A methionine lies exposed on a strand of the target, a cellulose synthase sequence from Vibrio, among small polar side chains and aromatic rings. A 68-residue minibinder was modelled against this surface. Every reported effect rests on a computer model's assessment of the interface, so structures and outcomes alike are computed rather than measured.

Target sequence: MALKPTIYKFRVSLTDLNRDYFDNFQLTVAQHPSETLTRLAARLIAFCHSAEPDLQFTKGLSSIEEPDIWTRSLTDDIEHWIEVGEPDSERIKKASRLSKKLSIYSFNTKSDAWWKQQSTAISRYANRVYQLDNEGVEAFAALMTRTMDVSVMLTGSDFYIEASGESVQVSMSTLFDSSDA

Starting binder: SESKIDMSGLVAAETPEENERQLQKLRADLEAEFREKGLSDEHLKFAANNLIRFAEGQLRQIKRRLAQ

The binder's third helix lay across the target's strands, with F46 against target F22, L51 on that methionine, M153, and F54 against target Y160. Each candidate was made from the parent sequence, the best design up to that point, and only improvements were carried forward. Mutated positions always belong to the binder.

The candidate with Q to R at position 61 was predicted to engage the target less strongly than the parent sequence did. Q61, on the third helix, had hydrogen-bonded to target E166 and the backbone of target S167. Arginine kept only the backbone bond and formed no salt bridge, so a nearby opposite charge was not enough.

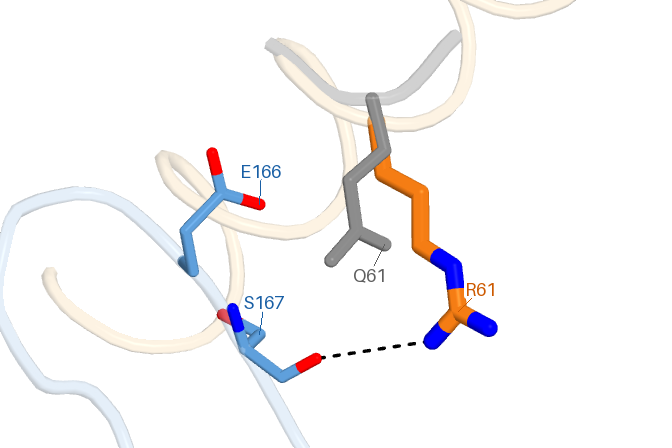
Q to R at position 61 beside target E166 and S167, with the old side chain gray, the new one orange and target residues blue. These views use one predicted model apiece and draw its polar contacts as dashes; the text follows the consensus of the predictions, so the two can differ.

Bearing G to L at position 57, the binder was predicted to bind more strongly. Glycine had only grazed the target, whereas leucine reached from the third helix to rest against target E162 and G165. The binder's N-terminal loop also shifted: I5 left target Y160, while E2 met target G156 and S3 met target L17 and N18. Either change could explain the gain. This candidate became the parent sequence.

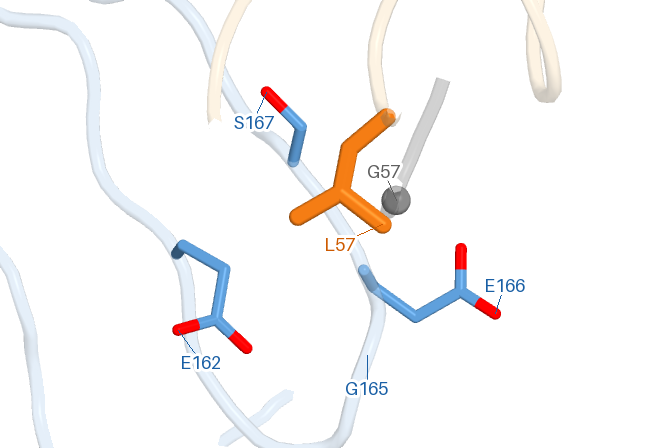
G to L at position 57, with target E162, G165, E166 and S167.

Swapping in Q to R at position 58 left an about equally good binder in the model. Glutamine had leaned on target S167 and hydrogen-bonded to it, while arginine merely brushed target S167 and Q169. That bond therefore seemed dispensable.

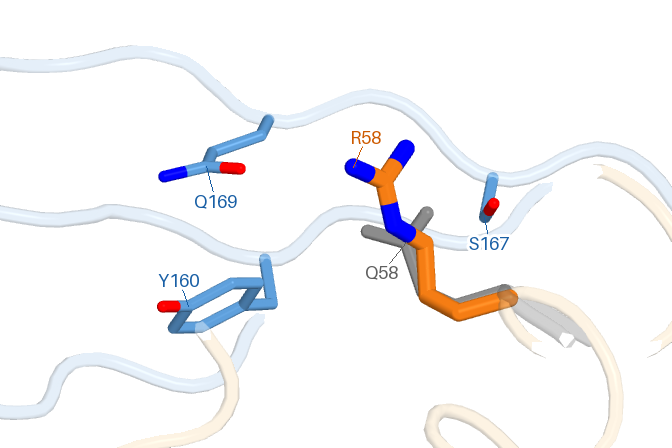
Q to R at position 58, with target Y160, S167 and Q169.

When the binder underwent K to L at position 37, L to F at position 51 and F to M at position 54, its complex was predicted to form far less readily. The model could not place it reliably. K37, on the second helix, had formed a salt bridge with target D20, which leucine cannot make. L51 and F54 had supplied nonpolar contact with target M153, Y160 and I161. No single mutation could be blamed.

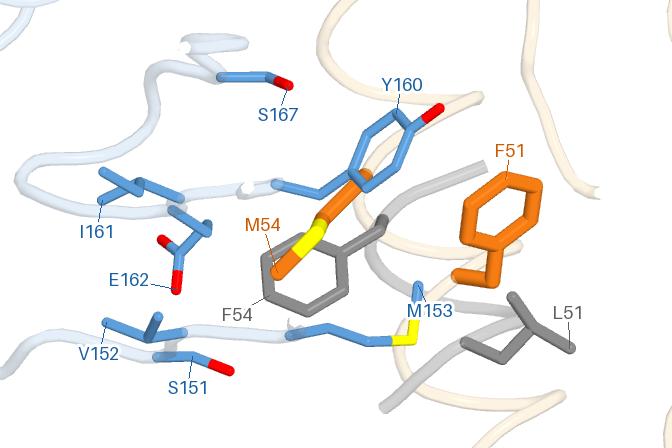
L to F at position 51 and F to M at position 54, with target residues including M153, Y160 and I161.

Compared with the parent sequence, the candidate carrying I to V at position 5 showed a loss of predicted affinity. Like isoleucine, valine lay against target L17 and bonded through its backbone to target T155. Binder R53 even gained a hydrogen bond to target S151, so the contacts did not explain the loss.

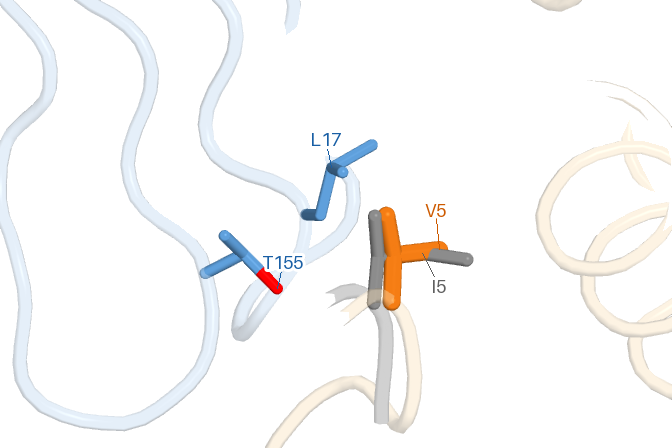
I to V at position 5, with target L17 and T155.

The K to H variant at position 4 engaged the target less strongly in the model. This loop lysine had hardly reached target T155, and histidine made no lasting contact. Farther away, binder R53 lost its salt bridge with target E162 and Q58 its bond to target S167, suggesting an indirect effect.

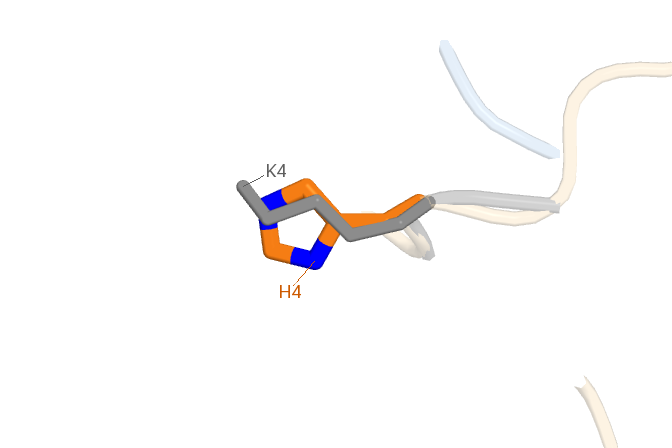
K to H at position 4, with no target residue near enough to draw.

With L to Y at position 51, the binder was expected to bind far less strongly. Tyrosine still met target M153, but binder S3, L30 and Q61 lost contact with target T155, L17 and S167, respectively. The bulkier, more polar ring may have disturbed how the whole binder sat.

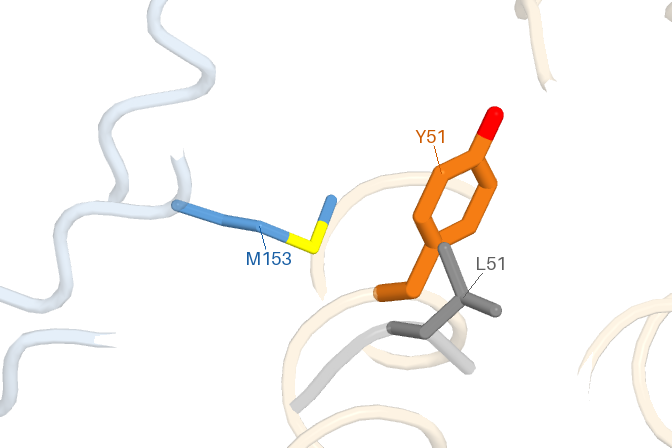
L to Y at position 51, with target M153.

Substituting L to K at position 39 gave a weaker predicted binder. In the loop before the third helix, lysine kept leucine's contact with target D20 and added a hydrogen bond to the backbone of target L17. However, binder K37 lost those same interactions, and F34 left target F22. Despite new hydrogen bonds elsewhere, the lysine seemed mainly to displace its neighbour.

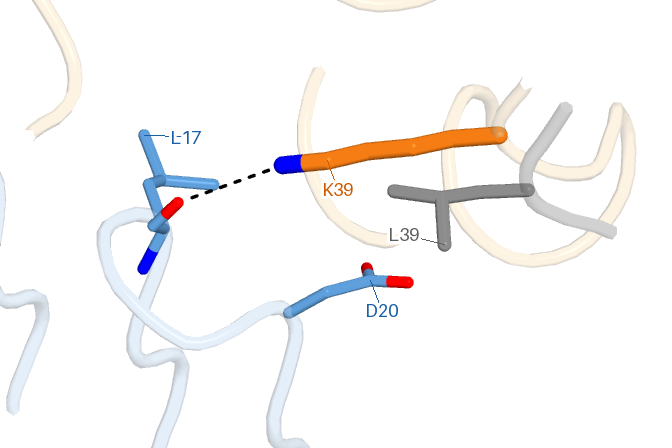
L to K at position 39, with target L17 and D20.

Once the binder underwent S to V at position 3, the modelled complex formed far less readily. No dependable pose emerged. Serine had nestled against target L17 and T155, hydrogen-bonding to T155 and, through its backbone, to target N18. Valine is branched and has no hydroxyl, and either difference might have mattered.

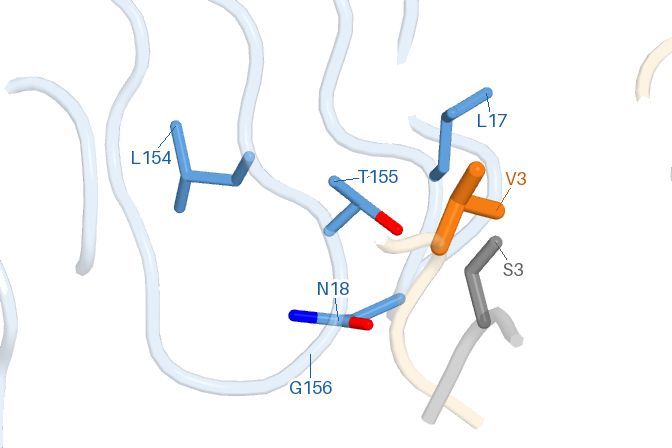
S to V at position 3, overlaid on the parent's pose, with target L17, N18, L154, T155 and G156.

Relative to the parent sequence, S to A at position 3 brought a large loss of predicted affinity. Alanine preserved the packing and the backbone bond to target N18, but not the hydrogen bond to target T155. Binder K37 also lost its bond to target L17, and E33 sat near the like-charged target D20. Since both a smaller and a larger nonpolar residue fared badly, serine's hydroxyl was probably what counted.

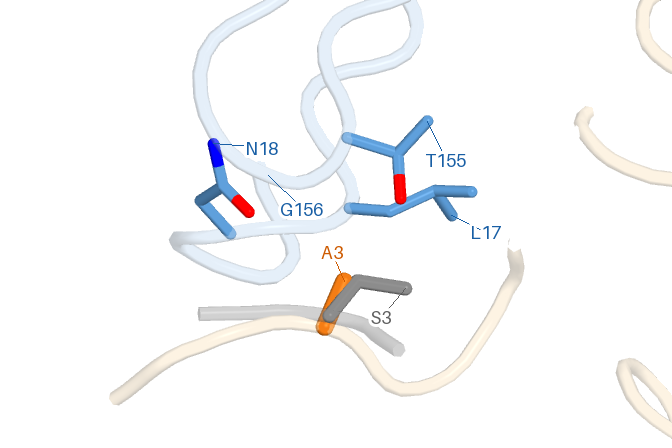
S to A at position 3, with target L17, N18, T155 and G156.

The candidate with F to Y at position 54 was computed to engage the target far less strongly. Tyrosine retained contact with target Y160 and I161 and also reached target M153 and S167. Yet binder S3 and I5 came away from target L17, and S3 lost its bond to target N18. The added hydroxyl, which found no hydrogen-bond partner on the target, may have made local contact at the N-terminal loop's expense.

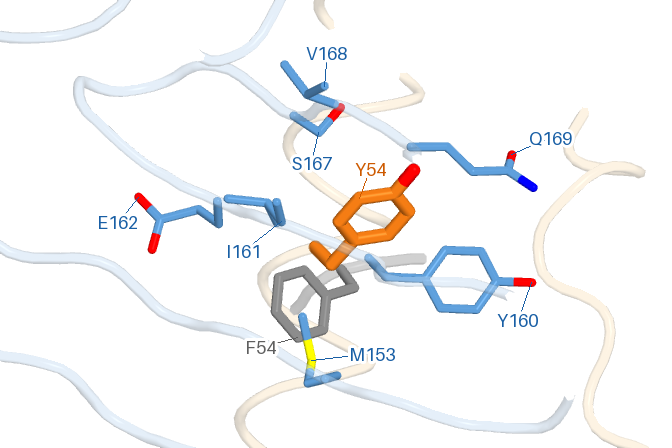
F to Y at position 54, with target residues including M153, Y160, I161 and S167.

Bearing S to T at position 1, the binder had essentially unchanged predicted strength. Serine had skimmed target L17 and N18, and threonine made a backbone-to-backbone hydrogen bond with N18. At a chain end, which is usually mobile, such a bond may be worth little.

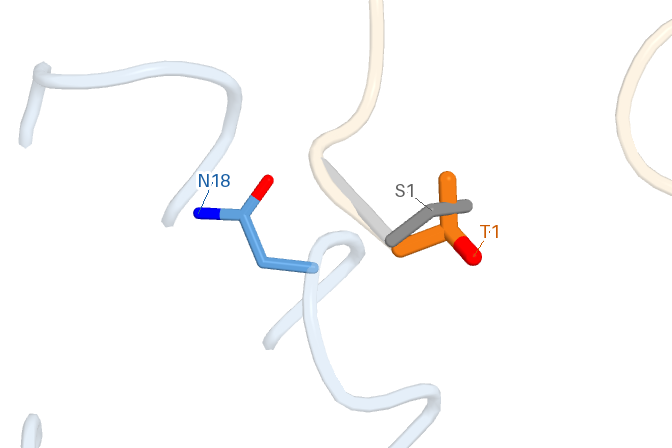
S to T at position 1, with target N18.

Swapping in I to V at position 5, L to A at position 26 and N to D at position 50 left a stronger binder in the model. V5 kept isoleucine's contacts, and position 26, on the second helix, had no persistent contact either way. On the third helix, N50 had hydrogen-bonded to target T15, while D50 bonded to target T15 and S151 and touched target M153. Binder M7 also settled onto target M153 and T155, and S8 bonded to target Y160. A carboxylate accepts hydrogen bonds well from hydroxyls, making D50 a plausible contributor, especially as V5 alone had been unfavorable, but it was not isolated. All three mutations entered the parent sequence.

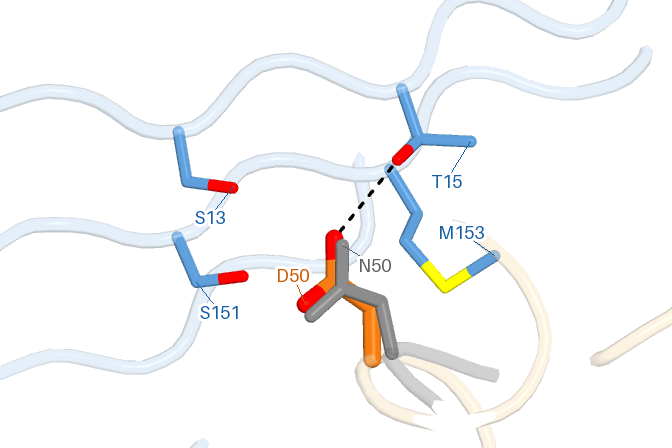
N to D at position 50, with target S13, T15, S151 and M153.

When the binder underwent Q to E at position 22, its complex was predicted to form about as readily. Neither side chain at this second-helix position stayed in touch with the target, so the new charge presumably had little to act on.

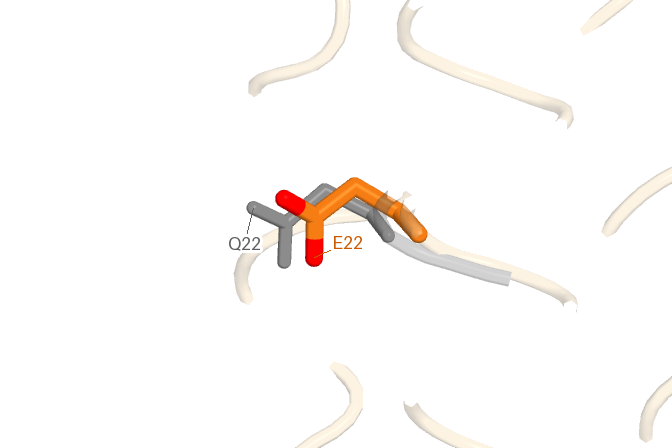
Q to E at position 22, with no target residue within drawing range.

In comparison to the parent sequence, the candidate carrying D to L at position 50 showed a large drop in computed affinity. Its placement became uncertain. Leucine resembles aspartate in shape but cannot hydrogen-bond through its side chain, which probably left the hydroxyls of target T15 and S151 unsatisfied.

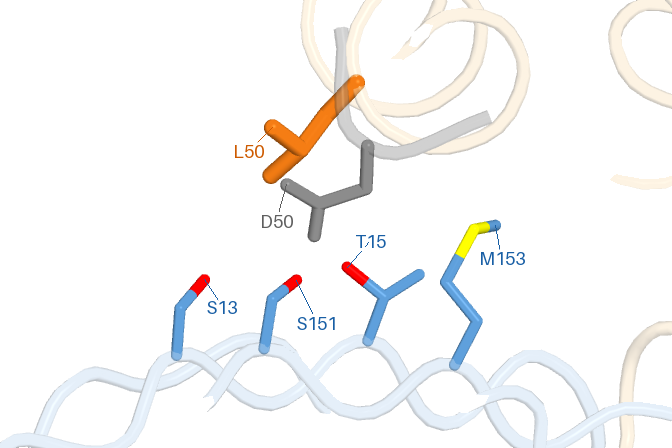
D to L at position 50, overlaid on the parent's pose, with target S13, T15, S151 and M153.

The variant combining D to N at position 6, A to I at position 47 and Q to M at position 58 was predicted to engage the target far less strongly. The model found no convincing arrangement. Binder D6 had only grazed target Y160, and Q58 had made the seemingly dispensable bond to target S167. A47 had faced target T15, L17, F22 and M153, where isoleucine might have been crowded, although the mutations' effects could not be separated.

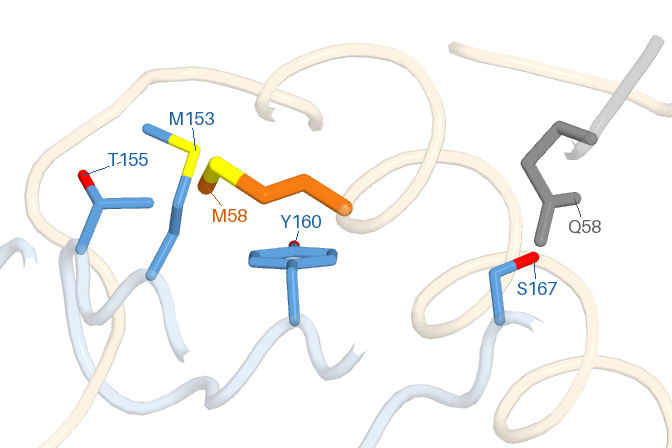
Q to M at position 58, overlaid on the parent's pose, with target M153, T155, Y160 and S167.

Bearing L to G at position 57, the binder was predicted to bind far more strongly. The reversal gave up leucine's packing against target E162, G165 and E166, and binder S8 and Q58 lost hydrogen bonds. Meanwhile, D50 moved off target M153 and closer to target S13 and T15, gaining a bond to the T15 backbone. Leucine had helped in the starting sequence, but in this background its bulk may have kept D50 from seating fully. This candidate became the parent sequence.

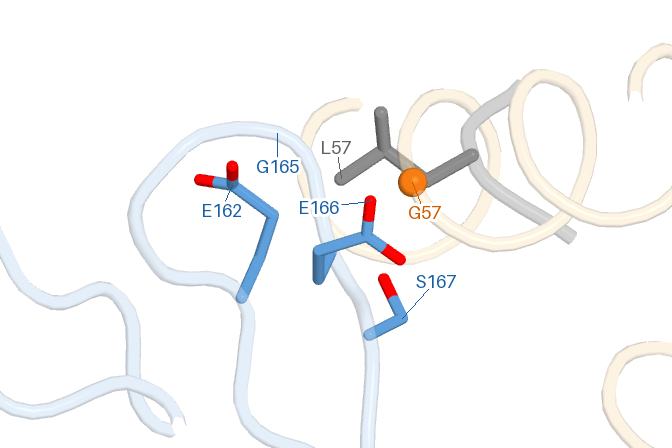
L to G at position 57, with target E162, G165, E166 and S167.

Swapping in D to E at position 50 left a far weaker predicted binder. No reliable pose remained. Aspartate had hydrogen-bonded to target S13, T15 and S151. Glutamate has the same charge but is one methylene longer, so it probably overshot these partners.

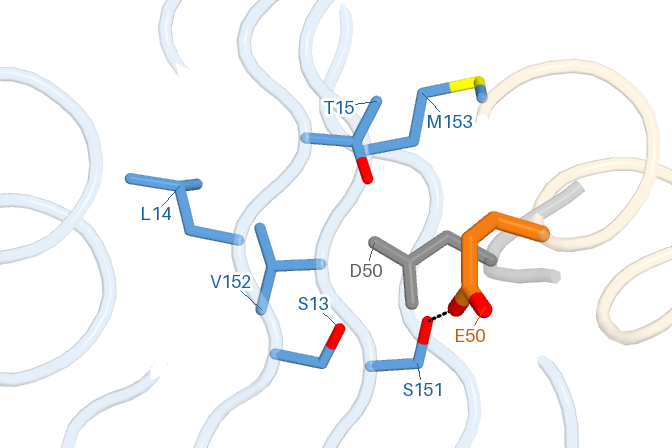
D to E at position 50, with target residues including S13, T15 and S151.

The best design overall was the candidate that regained G57. It differed from the start by V5, A26 and D50, and was predicted to bind far better, with a confidently modelled interface.

Final binder: SESKVDMSGLVAAETPEENERQLQKARADLEAEFREKGLSDEHLKFAANDLIRFAEGQLRQIKRRLAQ

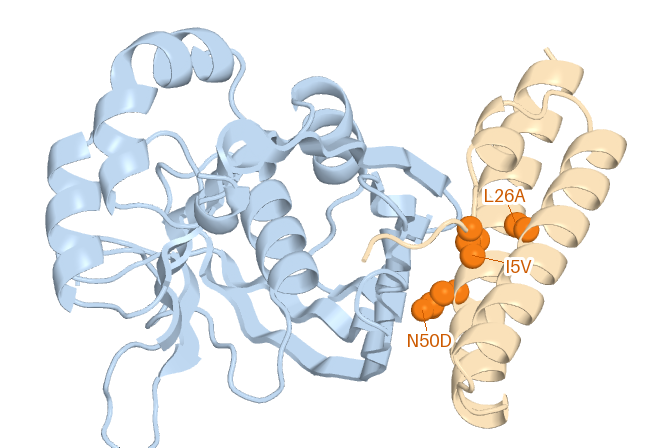
The final complex, with the target pale blue, the binder pale orange and side chains that differ from the start as orange spheres.

For this target, the predictions favored a short hydrogen-bonding side chain at binder position 50, with aspartate fitting among target S13, T15 and S151, and disfavored a longer or nonpolar one. They favored serine at position 3 against target T155, leucine at 51 on target M153, and phenylalanine at 54 on target Y160 and I161. Tyrosine was best avoided at both 51 and 54. Glycine was preferred at 57 once V5, A26 and D50 were present.

Around this core, the best model placed binder F34 and F46 on target F22 and paired K37, R53 and R64 with target D20, E162 and E166, though none of these binder residues was mutated alone. Extra positive charge at 39 or 61 was disfavored. Above all, the predictions favored side chains that let the third helix and the N-terminal loop sit on the target together, rather than those that added a local contact while loosening others.